Interviewer: The target is a NIPSNAP protein from Paenibacillus.

Target sequence: MGIVFAEYRIDAASRTDYLTWAAVLKQEHARLEVYEGTEQPNLFVEIWSGLSDEEYAALKTARIGGGGGEASDGPADGRLDGWRTMERWVVGGRGKIHMWQFKPIEAEKA

Starting minibinder: SALTEEQREELMENFENFLNYYFQYYEEDDEDGDFSIKDYEIMKEVLQSVLAEAAKQGLPSEEITKIILLAMVEYIWKIRDA

The predicted pose of the binder on its target:
């Protein structure tokens, strides 16, 4: 369980389309927050709370391919609920979506 | 409510790994990056300062993590783009 971070820059011409897409995404995912840079317009950060390691791996694969081919090998997965849509708006494409996981701090440190 | 020394060390380690990711990414993959070792050290010092202030306020570690993450991402892009 932890925080999953996704960060990318959205092309300025696509800002309105992205904001519409992100609003729907937030309605569909209660664990998602989206922020925009205060001094960097169109720099967006997704923060996902409470994802398991398995959920993170699946999200990373869906968003950036995570190793190339495991999660999405077919040309039309039918269930890509907008990930392929938003990639066109990312400056540099999906390869410029940076993802990282932060683990919670727990008392069980050995 | 205040973070223990062990909790601060874990947060520092997590953020150092995060910074190493960005440092390597911009150094190797995108030659127009100006992310230097000095910038890395500055961000580590900022991280320590934010951790100390957040601990004084008794913020949960999850909120501290979000605050620092967002601040560092914006700083990285600020030194890179403008």

Designer: The structures are model-generated, and every effect on binding is predicted from them rather than measured.

Interviewer: What happens with N17Q and Y25W, in the binder's first helix?

Designer: The starting design has no reliable placement, so Asn17 and Tyr25 have no known partners. By the model, this candidate is more likely to bind, and both mutations are kept. Gln17 grazes the target's Trp100, while Trp25 lies against its His98 and hydrogen-bonds to it. The broader ring may provide an anchor, though either mutation could be responsible.

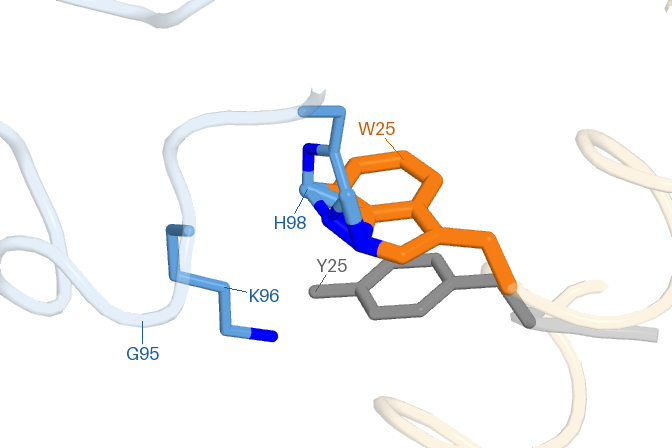
Y25W near the target's Gly95, Lys96 and His98, with the old side chain gray, the new one orange and target residues blue. Only one of the repeated predictions is pictured each time, with dashes for its possible hydrogen bonds; the discussion ignores those that don't recur across predictions.

Interviewer: And K66R with D81E, in the third helix?

Designer: Lys66 rests against the target's Ile3 and Ile47 and forms a salt bridge with Glu33, while Asp81 pairs with its Arg9. Predicted binding becomes less likely, so neither stays. The binder loses its defined position. Both charges are preserved, which suggests that side-chain shape or reach matters at one site or both.

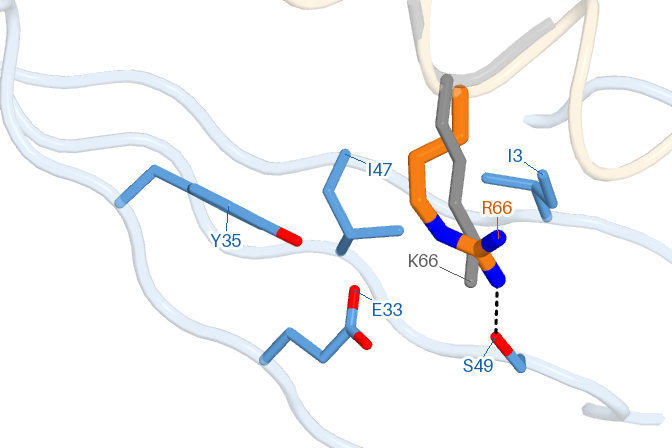
K66R with the target's Ile3, Glu33, Tyr35, Ile47 and Ser49.

Interviewer: What about E10D together with W25Y?

Designer: Glu10 touches the target's Ile105, and Trp25 holds its His98. The model finds this candidate less likely to bind than the best design so far. Its placement is uncertain, as it was originally with Tyr25. That fits a useful role for tryptophan, but shortening Glu10 could also contribute.

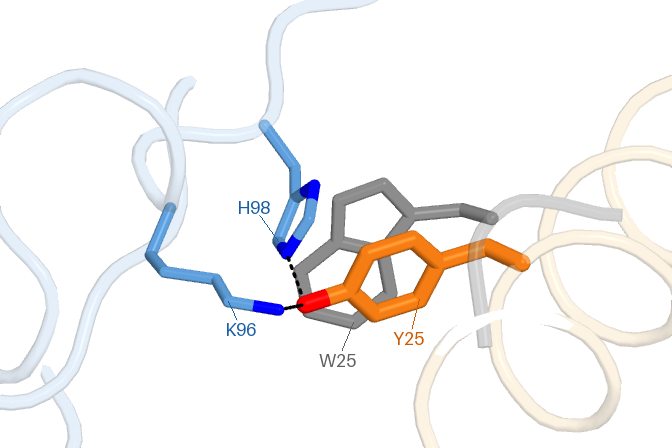
W25Y beside the target's Lys96 and His98.

Interviewer: Suppose K66M is paired with L69F.

Designer: Lys66 has its salt bridge to the target's Glu33, and Leu69 sits against its Phe5 and Phe102. Binding is far less likely in this prediction, and no dependable arrangement emerges. Methionine cannot form a salt bridge, and phenylalanine may crowd the target's rings.

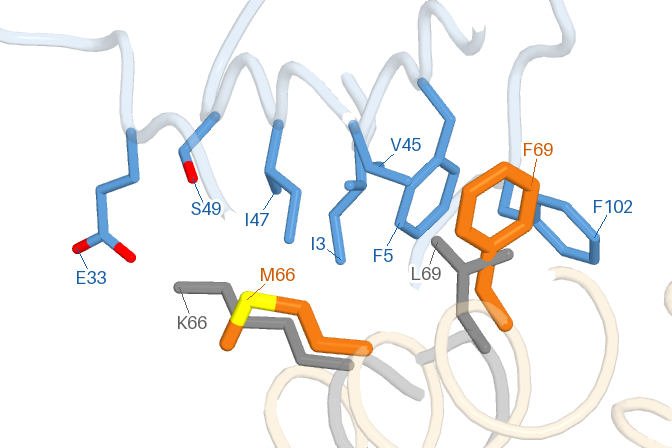
L69F and K66M among the target's Ile3, Phe5, Glu33, Ile47 and Phe102.

Interviewer: How do F15K and S61R fare?

Designer: Phe15 meets the target's Phe102, and Ser61 its Ile105. The modelled chance of binding drops sharply, and the binder finds no clear position. Both mutations put long, charged side chains against nonpolar ones, where shedding water would probably be costly.

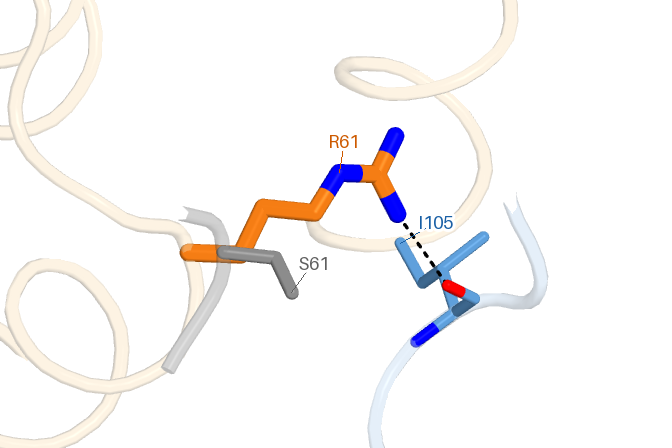
S61R next to the target's Ile105.

Interviewer: What does L69G do alone?

Designer: It removes the leucine side chain lying against the target's Phe5 and Phe102. The result is more likely to bind, by the model, and becomes the best design so far. Gly69 only brushes Phe5. The binder's Asn14 gains a hydrogen bond to the target's Lys103 backbone, and Glu74's backbone gains one to Gln40, while Phe18 loses Phe5 and Trp77 loses Gln40. Glycine usually weakens a helix, but here the space may let the binder settle differently.

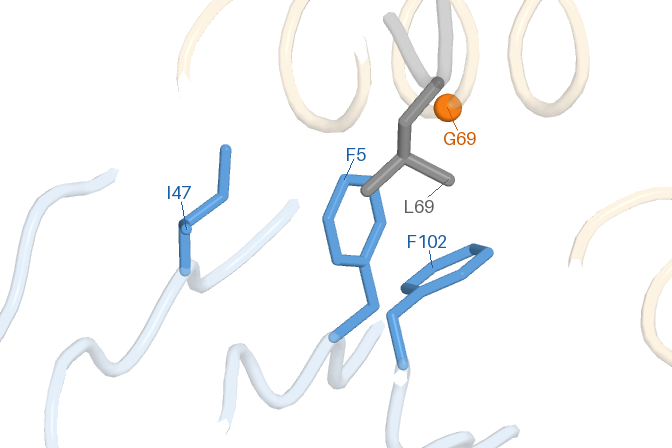
L69G with the target's Phe5, Ile47 and Phe102.

Interviewer: With that glycine in place, what about E62M and E74T?

Designer: Glu62 contacts the target's Ile3. Glu74 lies against a target loop at Gly37 and hydrogen-bonds to Thr38, Glu39 and Gln40, mostly through their backbone. This pair is predicted to make binding less likely. Met62 still reaches Ile3, but Thr74 has no lasting contact, so it may be too short for the loop.

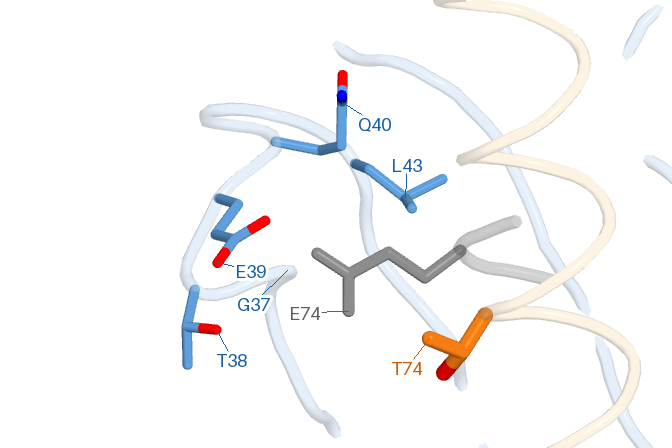
E74T beside the target's Gly37, Thr38, Glu39, Gln40 and Leu43.

Interviewer: And S61F by itself?

Designer: Ser61 sits against the target's Ile105. With phenylalanine there, the model rates binding less likely and cannot place the binder reliably. A nonpolar neighbor does not guarantee room for a ring, and limited space would also fit the earlier candidate containing Arg61.

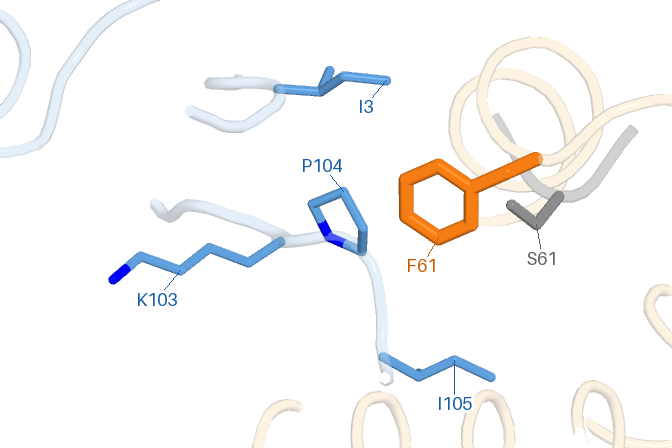
S61F near the target's Ile3, Lys103, Pro104 and Ile105.

Interviewer: What comes of L11R with E74K?

Designer: Leu11 leans on the target's Ile105, while Glu74 bonds to its Gly37 to Gln40 loop. The candidate is much less likely to bind, according to the model, and has no settled placement. Arginine brings charge to a nonpolar contact, and lysine cannot accept hydrogen bonds as glutamate does. Either could explain it.

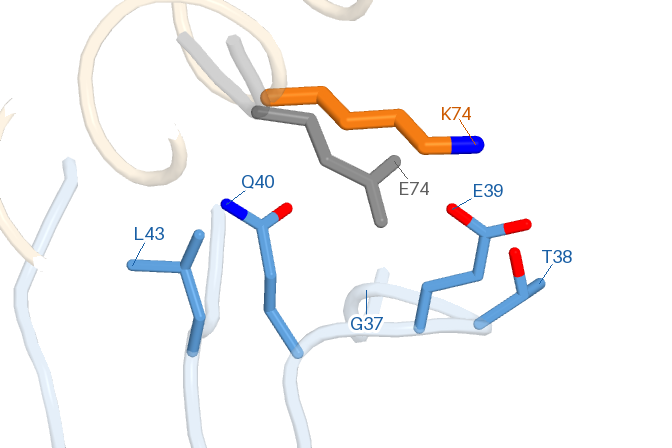
E74K with the target's Gly37 to Gln40 loop and Leu43.

Interviewer: How about N14Q?

Designer: Asn14 hydrogen-bonds to the backbone of the target's Lys103. The model makes binding more likely, so glutamine is carried forward. Gln14 keeps that bond and also nestles against Lys103, plausibly thanks to its extra methylene. Elsewhere, the binder's Glu74 gains contact with Thr38 and loses its backbone bond to Gln40.

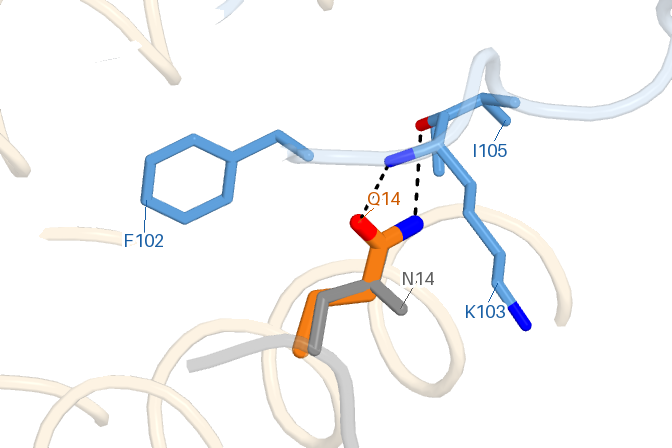
N14Q beside the target's Phe102, Lys103 and Ile105.

Interviewer: What if L11A comes with E31W?

Designer: Leu11 touches the target's Ile105, whereas Glu31, in a binder loop, has no consistent partner. Predicted binding is far less likely. Neither new residue holds onto the target, and the binder's Glu10, Gln14 and Gln17 lose their packing against Ile105, Lys103 and Trp100. Leucine may steady that stretch of helix against the target, though an effect of Trp31 cannot be excluded.

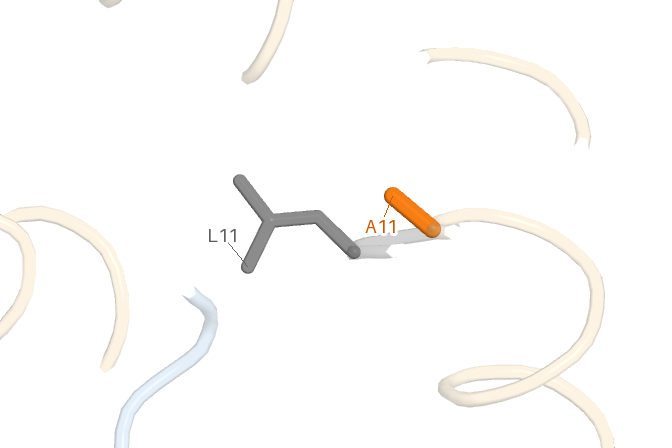
L11A, with the earlier binder overlaid on the new pose and no target residue near enough to draw.

Interviewer: And Q7D plus R80M?

Designer: Gln7 contacts the target's Ile105 and hydrogen-bonds to the Glu106 backbone, while Arg80 has no regular partner. The modelled likelihood of binding is about the same, and neither is adopted. Asp7 keeps Ile105 but trades the bond for a like charge near Glu106, and Met80 skims His98. Gains elsewhere may compensate: the binder's Tyr21 bonds to His98, and Val73 meets Phe5 and Val45.

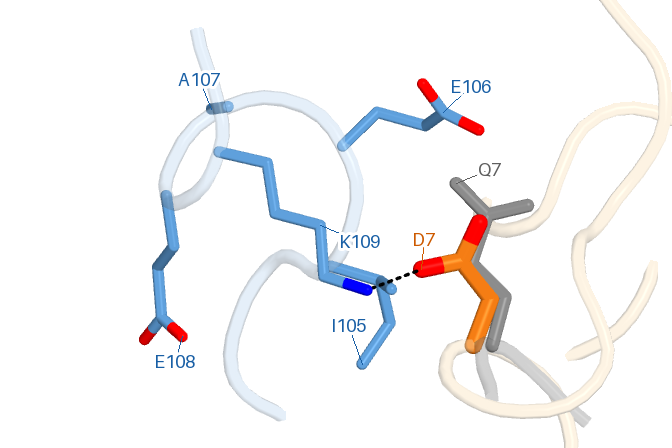
Q7D near the target's Ile105, Glu106 and Glu108.

Interviewer: Where do S61A and W77Y lead?

Designer: Ser61 adjoins the target's Ile105. Trp77 hydrogen-bonds to its Glu7 and lies against Glu7 and Leu43. By the model, the candidate is about as likely to bind as the best design so far, which stands. Ala61 retains Ile105, and Tyr77 preserves tryptophan's contacts while adding Arg9. Each seems an adequate substitute, one staying small and the other remaining an aromatic hydrogen-bond donor.

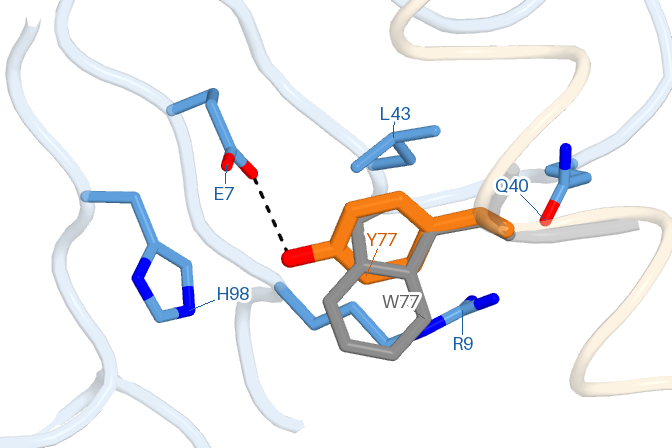
W77Y among the target's Glu7, Arg9, Gln40, Leu43 and His98.

Interviewer: What about K66Q and L70I?

Designer: Lys66 touches the target's Ile3 and Ile47, pairs with Glu33 and now hydrogen-bonds to Ser49. Leu70 fits among its Phe5, Tyr35, Val45 and Ile47. Together the mutations leave the binder less likely to bind in the prediction. Gln66 keeps the isoleucines but loses both polar links, and Ile70 misses Val45. Lost charge, altered branching or both may be the cause.

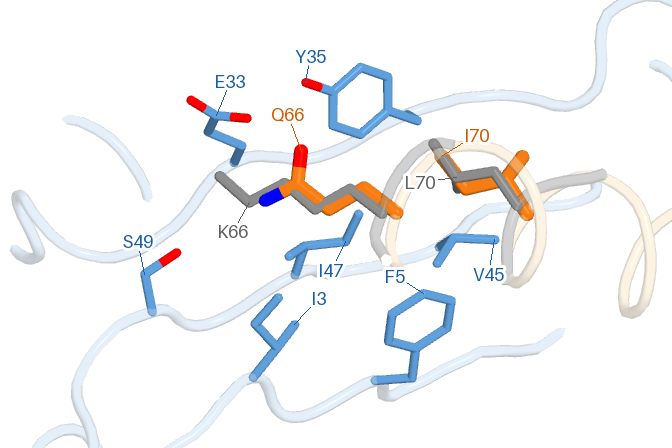
K66Q and L70I with the target's Ile3, Phe5, Glu33, Tyr35, Val45, Ile47 and Ser49.

Interviewer: How does T65I go with D81S?

Designer: Thr65 contacts the target's Ile3 and Phe102, and Asp81 forms a salt bridge with its Arg9. The model judges this candidate more likely to bind, and both mutations join the best design so far. Ile65 has the same neighbors, while Ser81 gives up the bridge and just grazes Gln40. Isoleucine probably suits that nonpolar patch better than threonine, although its contribution isn't isolated.

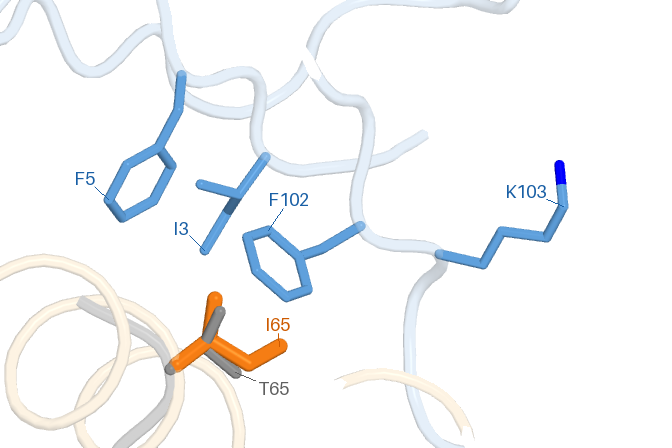
T65I beside the target's Ile3, Phe5, Phe102 and Lys103.

Interviewer: And Q7Y combined with K66L?

Designer: Gln7 touches the target's Ile105 and bonds to the Glu106 backbone, while Lys66 engages its Ile3, Ile47, Glu33 and Ser49. The predicted likelihood of binding falls a long way. Tyr7 rests on Ile105 and Glu106 without the bond, and Leu66 keeps only Ile47. The binder's Tyr21 also loses its bond to the Met99 backbone. Every candidate replacing Lys66 has done worse, which points to lysine, though each carried another mutation.

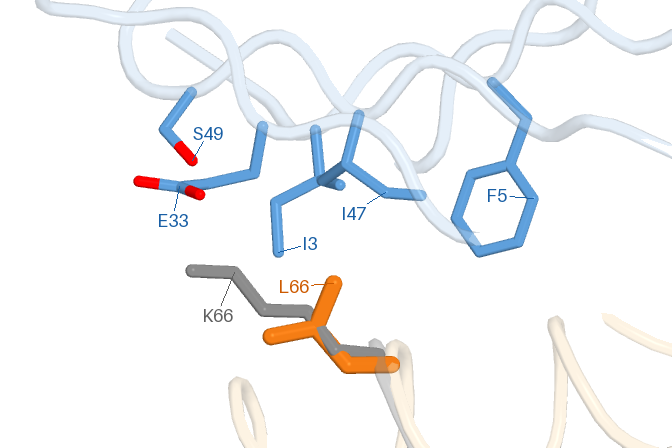
K66L with the target's Ile3, Phe5, Glu33, Ile47 and Ser49.

Interviewer: What does W77F do?

Designer: In the best design so far, Trp77 lies against the target's Arg9, Gln40 and Leu43. Phenylalanine leaves binding about equally likely, by the model, so tryptophan stays. Phe77 meets the same residues, suggesting that a smaller ring covers this surface adequately.

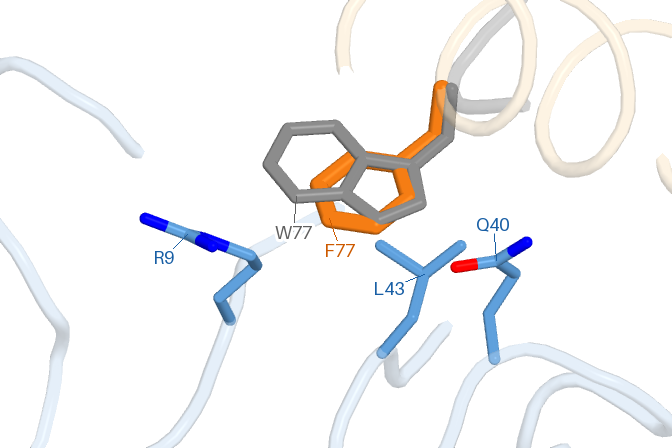
W77F next to the target's Arg9, Gln40 and Leu43.

Interviewer: What happens with E74F and R80I?

Designer: Glu74 lies along the target's Gly37 to Gln40 loop, hydrogen-bonding to Thr38 and Glu39. Arg80 is near the target's similarly charged Lys96. Binding comes out more likely in the model, and both are kept. Phe74 gives up those bonds but covers Glu36, Gly37, Leu43 and Val45, and its backbone bonds to Gln40. Ile80 has no persistent contact, while the binder's Tyr26 gains packing and a hydrogen bond with His98. The ring may bury surface that threonine and lysine could not, and removing the repulsion may help too.

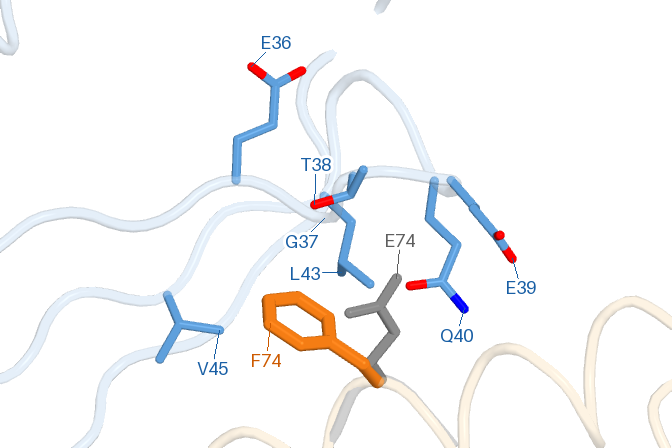
E74F with the target's Glu36 to Gln40 stretch, Leu43 and Val45.

Interviewer: Which design is best overall?

Designer: That one, carrying N14Q, N17Q, Y25W, T65I, L69G, E74F, R80I and D81S. By the model, it is far more likely to bind than the start, and its interface is predicted with confidence.

Final sequence: SALTEEQREELMEQFEQFLNYYFQWYEEDDEDGDFSIKDYEIMKEVLQSVLAEAAKQGLPSEEIIKIIGLAMVFYIWKIISA

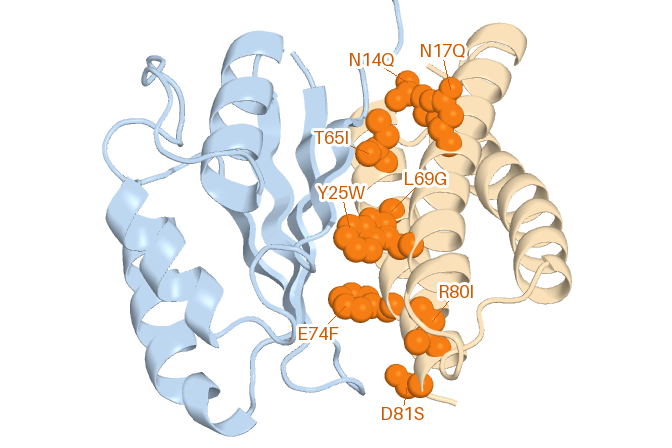
The final complex, with the target pale blue, the binder pale orange and side chains that differ from the start as orange spheres.

Interviewer: So what does this target want from a binder?

Designer: The predictions favor two helices covering its strands with nonpolar side chains, supported by well-placed polar ones. On the binder's first helix, aromatic Phe15, Phe18, Tyr21, Tyr22, Trp25 and Tyr26 cover the target's His98, Trp100 and Phe102. Leu11 meets Ile105, Gln14 reaches the Lys103 backbone, and Asp29 pairs with Lys96.

On the third helix, they favor nonpolar Ile65 against the target's Ile3 and Phe102, Leu70 among Phe5, Tyr35, Val45 and Ile47, and Phe74 over Leu43 and Val45. Lys66 offers a hydrocarbon stem to Ile3 and Ile47 and a charged tip to Glu33. Binder position 77 accepts several aromatic rings, while 61 does best small and 69 as glycine.

They disfavor bulk at binder positions 61 and 69, charge at 11 and 15, shrinking Leu11, replacing Lys66, and threonine or lysine at 74. Most of those cautions come from paired mutations, so the clearest predicted preferences are Gly69, Gln14 and avoiding phenylalanine at 61.